The target, a spore coat protein from the Terrabacteria group: MQQQGMTTPPPVISTKDHLYLQDMLNWNLLAMKKAHFMADQCQDQSLKTELDRVGQMHHHHYNMILEQLRQNQTQNPSAYMQ

The starting binder, a 73-residue miniprotein: MDIVELFKDLLLEVVDTMSPSQRRLYRKIVEESDDAVSYIYYLKPLLYYHRDDMSDDIIKKVEELIELYESLS

In silico complex, binder last:
């Protein structure tokens, strides 16, 4: 039987959605660290600048995903206690 | 059409089946990424966690394209 009332909060995020967010979070953190590490090893300034830009892009996406996870926790805290 | 665009199109097709908040988040990330490596890393977990939300046609295309890209790179 499907829930019909709007007075009960629907699940905002399923377990598989949460796990996918976590994988994307982890990938963007690693990609950010890798890009900045490679920039630190580069001698070419234009390549160094581009690698740091890529690292900042992954940092931005990491923060967006983290904010979504925090919002999901606020809307459905019991899913995150499991 | 280049391989980056193929990956992007496949990824966005799956993303567009998601809830509005997830769709909005992932479309922004995908549009800003513009590289095959990121798209592959986003697609592989979709095959694992969201396979039931993907058509057999999309699954086959994603798996073939990843295999082709990785064999050439």
């Amino acid at each position: 039987m499907q829930q019909q009332g709007m007075t009960t909060p629907p699940p905002v995020i399923s377990t598989k959605d949460h796990l996918y967010l976590q994988d994307m979070l982890n990938w963007n953190l690693l990609a950010m660290k890798k890009a900045h590490f490679m920039a630190d090893q580069c001698q070419d300034q234009s390549l160094k600048t581009e690698l740091d830009r890529v690292g900042q892009m992954h940092h931005h996406h990491y923060n967006m995903i983290l904010e979504q996870l925090r919002q999901n926790q606020t809307q459905n805290p019991s899913a995150y206690m499991q | 059409m280049d391989i980056v665009e193929l990956f992007k199109d496949l990824l966005l097709e799956v993303v567009d089946t998601m809830s509005p908040s997830q769709r909005r988040l992932y479309r922004k990330i995908v549009e800003e990424s513009d590289d095959a490596v990121s798209y592959i890393y986003y697609l592989k977990p979709l095959l694992y966690y969201h396979r039931d939300d993907m058509s057999d046609d999309i699954i086959k295309k994603v798996e073939e394209l990843i295999e082709l890209y990785e064999s050439l790179s």

Let's begin with the site, a largely helical surface. The binder's second helix lay against target Y20, L21, M24, H61, M64, I65 and Q68, while its third ran along the stretch from target K16 to N28. Each mutant carried a swap in the template, meaning the best design so far. The structures and outcomes you'll hear about all came from computation, and no affinity was measured.

## Mutant 1: S19->P

Binder S19 sat in a loop, with no steady hold on the target. S19->P likely disfavored complex formation. The proline only grazed target D17, although binder M18 now met target Y20 and binder Q22 met target L21. Those contacts don't explain the loss; perhaps proline constrained the loop awkwardly.

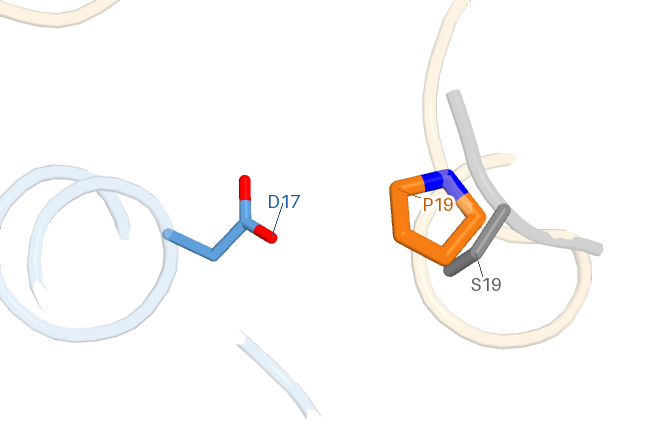
S19->P beside target D17, with the old side chain gray, the new one orange and target residues blue. Only one of the repeated predictions is pictured each time, with dashes for its possible hydrogen bonds; the text goes by what most predictions agree on, which may be fewer bonds.

## Mutant 2: Y42->F

Binder Y42, in the third helix, rested against target M24 and W27, hydrogen-bonded to N28 and had a backbone hydrogen bond with Y20. After Y42->F, the binder showed a large predicted loss in affinity. Phenylalanine kept everything except the N28 bond, and binder I29 slipped off target M24. That points to the tyrosine hydroxyl as an anchor.

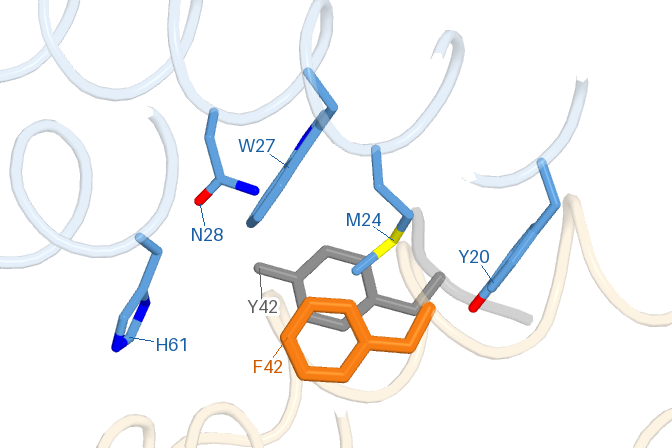
Y42->F with target Y20, M24, W27, N28 and H61.

## Mutant 3: L25->G

Binder L25, in the second helix, leaned on target M64 and Q68. Introducing L25->G sharply lowered the predicted affinity. The complex could no longer be modelled with confidence. Glycine removes the nonpolar side chain and tends to loosen helices, and either could be responsible.

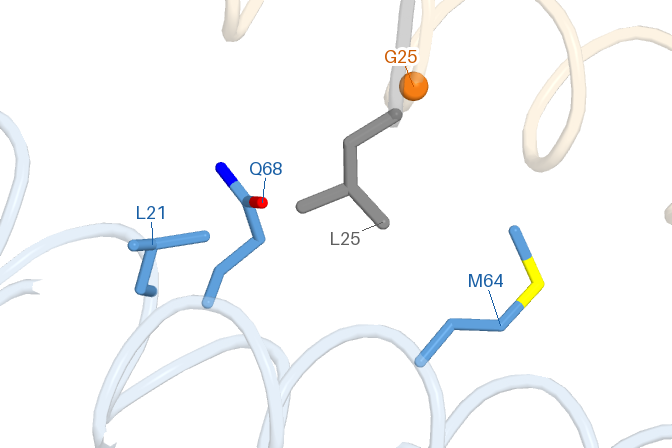
L25->G with target L21, M64 and Q68.

## Mutant 4: Y49->R

Binder Y49, in the third helix, covered target L19, Y20 and D23 and hydrogen-bonded to D23. With Y49->R, affinity was expected to hold steady. Arginine still lay against L19 and Y20 and formed a salt bridge with D23, apparently an even trade. The template stayed as it was.

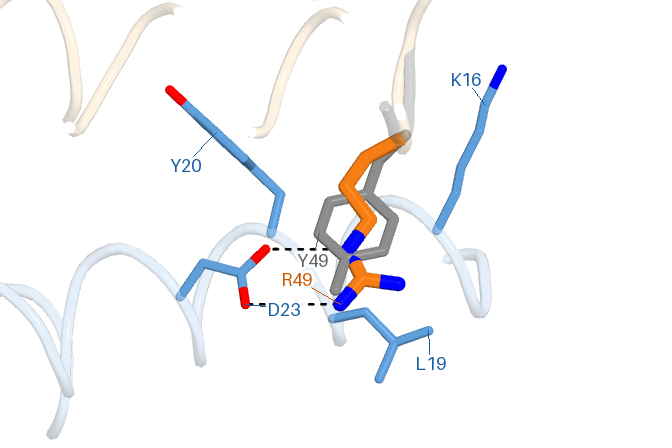
Y49->R with target K16, L19, Y20 and D23.

## Mutant 5: L25->H

Back to binder L25 and its contacts with target M64 and Q68. L25->H hurt modelled binding badly. As with glycine, no reliable pose emerged. Bulk alone evidently wasn't enough, so the position probably needs leucine's shape and nonpolar character.

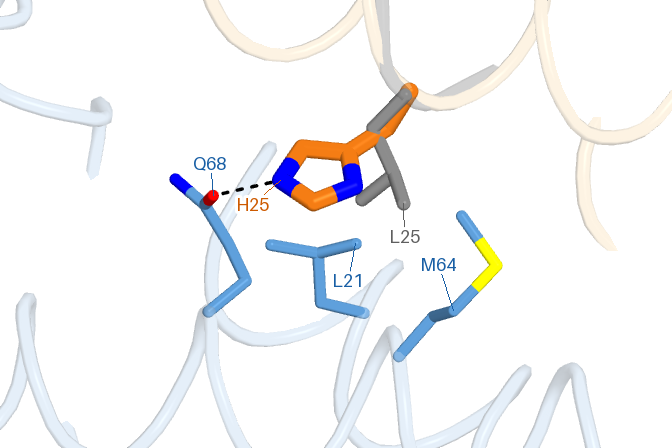
L25->H with target L21, M64 and Q68.

## Mutant 6: L11->F

Binder L11, in the first helix, just brushed target Y20. The predicted effect of L11->F on affinity was detrimental. The ring did settle against Y20, but binder I29 lost target M24, and binder Y42 lost its bond to target N28. The extra bulk may have disturbed more valuable contacts.

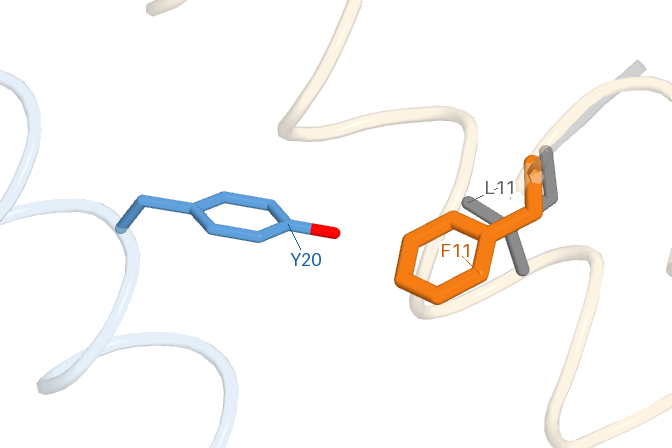
L11->F with target Y20.

## Mutant 7: S21->R

Binder S21, in the second helix, made no lasting contact with the target. S21->R likely favored complex formation. Arginine lay along target Q68 and hydrogen-bonded to N72 and Q75. Its long side chain, tipped with hydrogen-bond donors, presumably reached amides that serine could not. This mutant became the template.

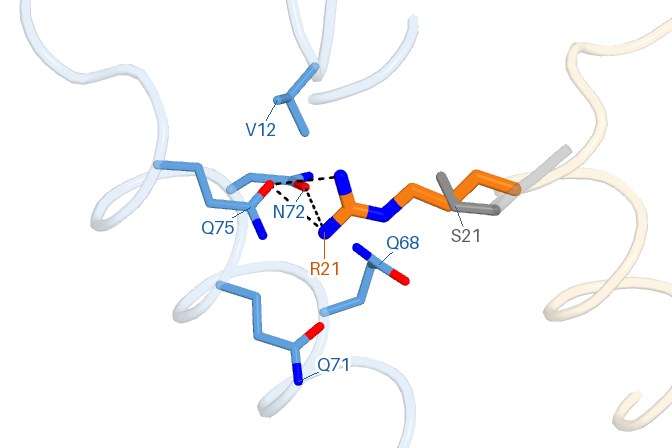
S21->R with target Q68, Q71, N72 and Q75.

## Mutant 8: P45->G

Binder P45, within the third helix, pressed against target Y20 and D23. After P45->G, the binder showed a computed gain in affinity. Glycine itself hardly reached Y20, but binder Y41 gained hydrogen bonds to the side chain and backbone of target D23, and binder E32 bonded to target H60. Removing the rigid ring may have let the helices seat better. The new template carried both R21 and G45.

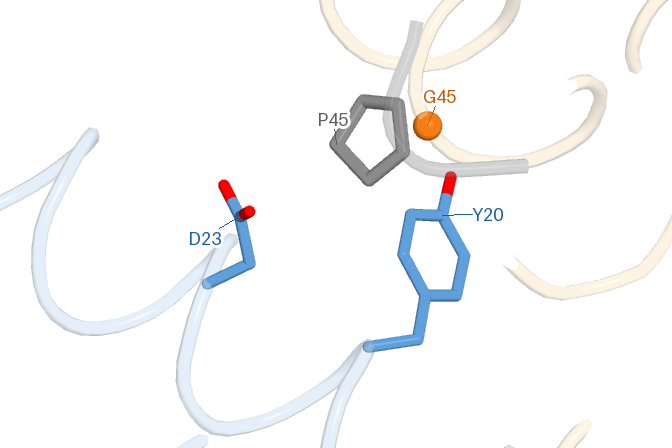
P45->G with target Y20 and D23.

## Mutant 9: S19->P

On this template, binder S19 still had no steady partner. Introducing S19->P lowered the predicted affinity. Proline found no partner either, and binder E32 lost its bond to target H60. Seeing a loss on both backgrounds suggests that the loop accommodates proline poorly.

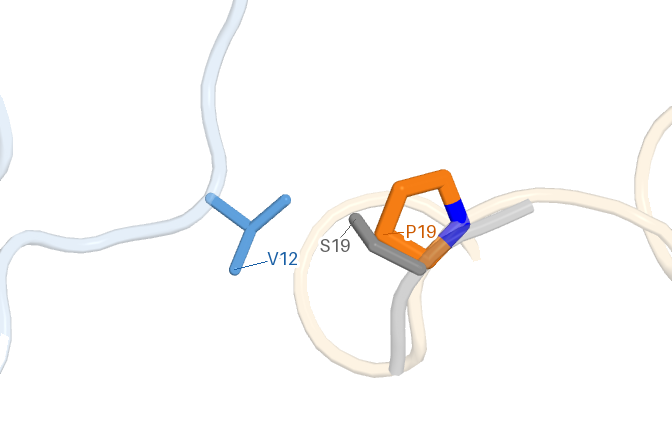
S19->P with target V12.

## Mutant 10: Y49->K

Binder Y49 still covered target L19, Y20 and D23, with its hydrogen bond to D23. With Y49->K, affinity was expected to fall steeply. Lysine kept the packing and formed a salt bridge with D23, but binder Y41 lost its bonds to that aspartate. Lysine may have competed for D23. Arginine had been tolerated, though before Y41 made those bonds.

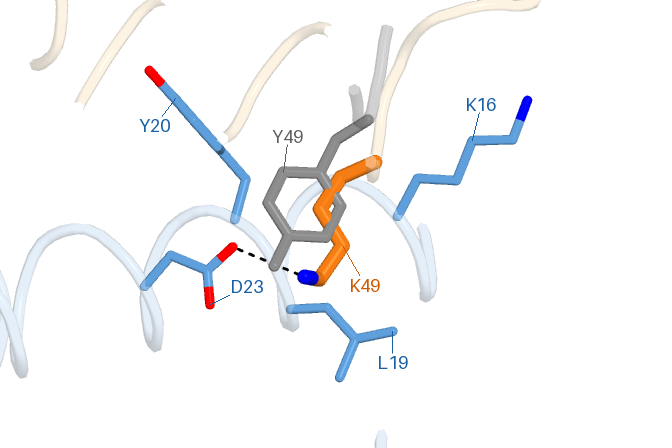
Y49->K with target K16, L19, Y20 and D23.

## Mutant 11: Y49->F

Here was binder Y49 again, with the same packing and the same bond to target D23. Y49->F neither helped nor hurt modelled binding. Phenylalanine still covered target L19, Y20 and D23, while binder Y41 traded its bond to the D23 backbone for packing against that residue. The hydroxyl at 49 therefore seemed dispensable. The template kept its tyrosine.

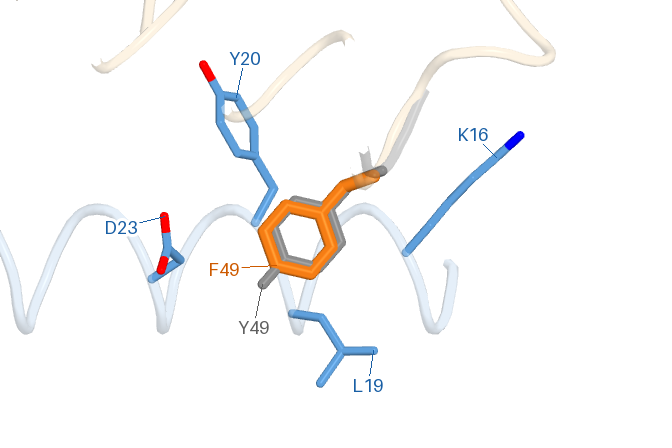
Y49->F with target K16, L19, Y20 and D23.

## Mutant 12: Y42->W

Recall that binder Y42 engaged target Y20, M24, W27 and N28. The predicted effect of Y42->W on affinity was strongly detrimental. Tryptophan retained Y20 and M24 but lost W27 and N28, and binder R21 no longer lay along target Q68. The larger ring probably couldn't reproduce tyrosine's fit.

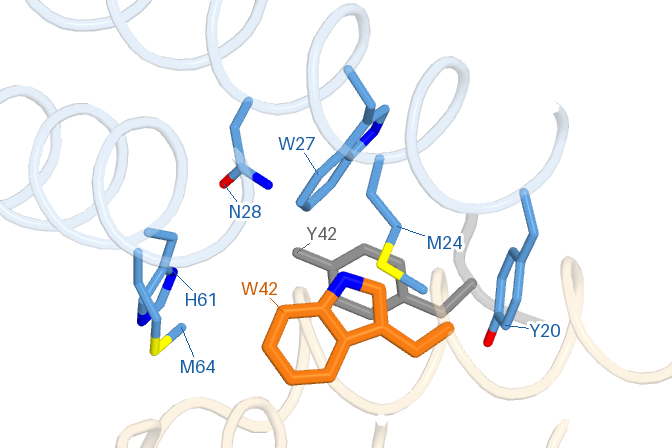
Y42->W with target Y20, M24, W27, N28, H61 and M64.

## Mutant 13: Y42->R

We stay with binder Y42, set against target M24 and W27 and bonded to Y20 and N28. Y42->R likely disfavored complex formation by a wide margin. Arginine also lost W27 and N28, and a salt bridge from binder D52 to target K16 disappeared. Every replacement here gave up N28, suggesting that the site needs a hydroxyl held in place by tyrosine's ring.

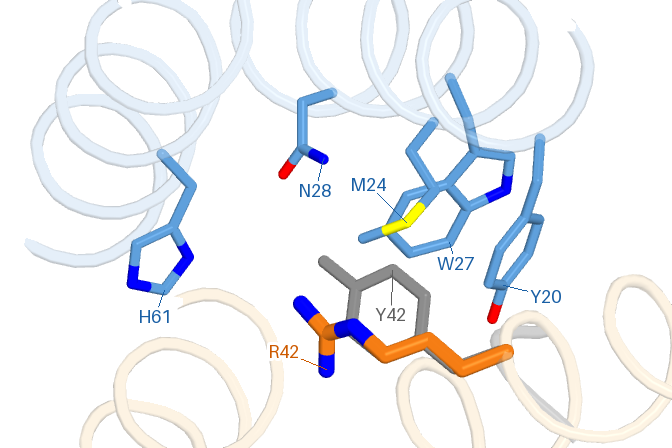
Y42->R with target Y20, M24, W27, N28 and H61.

## Mutant 14: Q22->R

Binder Q22, in the second helix, only skimmed target I13, D17, L21 and Q68. After Q22->R, the binder showed a large predicted loss in affinity. Arginine formed a salt bridge with target D17, and binder Y26 bonded there too. However, binder L25 and K28 came off target M64, and binder R21 stopped packing against target Q68. The new attraction may have pulled the helix out of place.

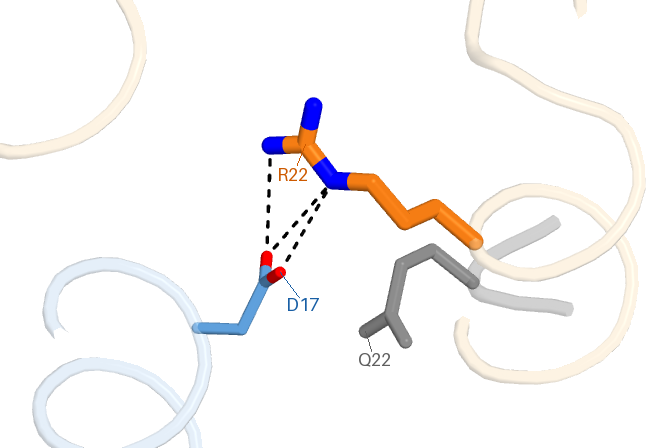
Q22->R with target D17, the old binder superimposed on the new pose.

## Mutant 15: I29->K

Binder I29, in the second helix, nestled among target M24, H61 and I65. Introducing I29->K greatly lowered the predicted affinity. The binder took a different pose, in which lysine had no steady contact. Burying a charge in that largely nonpolar patch was probably too costly.

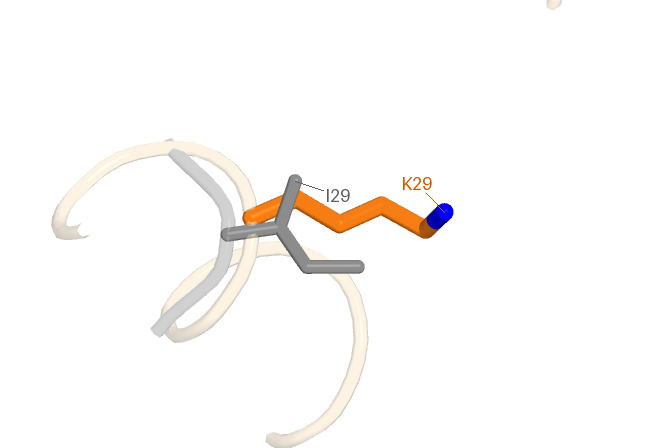
I29->K, with the old binder superimposed on the new pose.

## Mutant 16: S33->Q

Binder S33, in the second helix, lightly touched target M57 and H61. With S33->Q, affinity was expected to fall. Glutamine made only glancing contacts with target N28, M57, H58 and H61. Binder D34 gained a salt bridge to target R53 and binder S38 bonded to target W27, while binder D52 lost target K16. These mixed changes offer no clear explanation.

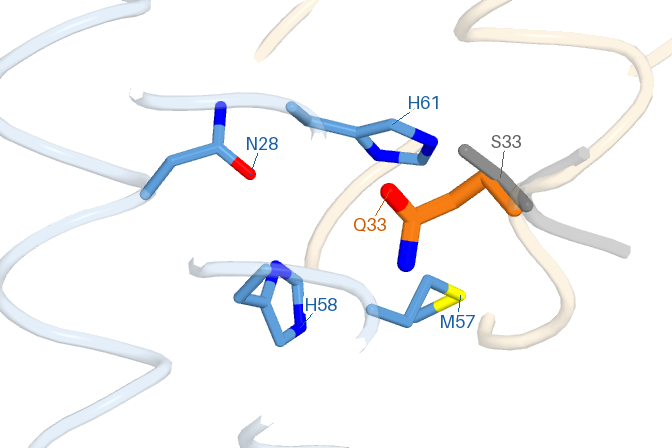
S33->Q with target N28, M57, H58 and H61.

## Mutant 17: K28->N

Binder K28, in the second helix, lay across target M64. K28->N hurt modelled binding severely. Asparagine scarcely reached target M64 or Q68. Binder Q22 and Y26 gained bonds to target D17, but binder L25 lost target M64, and binder R21 stopped packing against target Q68. Lysine's long hydrocarbon stem had probably helped seat the helix.

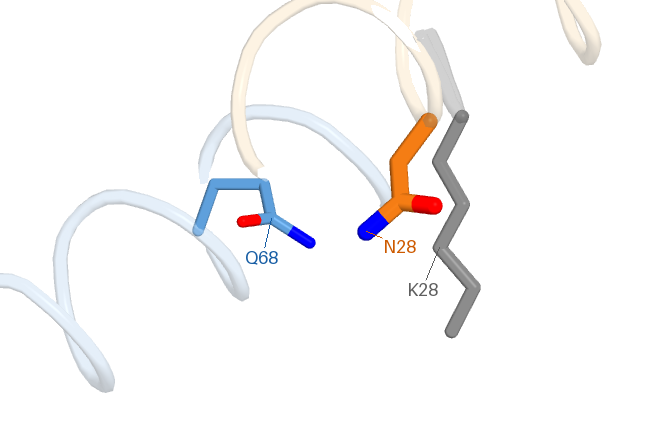
K28->N with target Q68, the old binder superimposed on the new pose.

## What this target wants

The best design was mutant 8, carrying S21->R/P45->G: MDIVELFKDLLLEVVDTMSPRQRRLYRKIVEESDDAVSYIYYLKGLLYYHRDDMSDDIIKKVEELIELYESLS

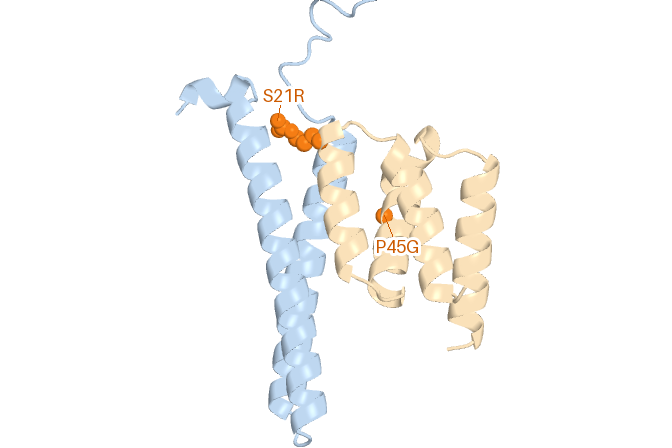
The final complex, with the target pale blue, the binder pale orange and the changed side chains as orange spheres.

This design had a confidently modelled interface and was predicted to bind better than the start. So what did the predictions favor?

On the binder's second helix, they favored nonpolar L25 and I29 against the patch formed by target M24, M64 and I65, with the long K28 side chain over target M64. Binder R21 extended the interface to target N72 and Q75.

On the third helix, they favored tyrosine at 42, packed against target M24 and W27 and bonded to N28. Glycine beat proline at 45, probably by letting binder Y41 reach target D23. Position 49 accepted either tyrosine or phenylalanine over target L19 and Y20, and took arginine on the starting design. Binder Y26, H50 and D53 also held the target around K16 to M24, though none was varied.

The predictions argued against proline at binder position 19, larger side chains like those tried at 11 and 33, lysine at 29 or 49, and arginine at 22. Above all, they favored preserving the contacts with target M64 and N28, since new contacts elsewhere did not make up for losing them.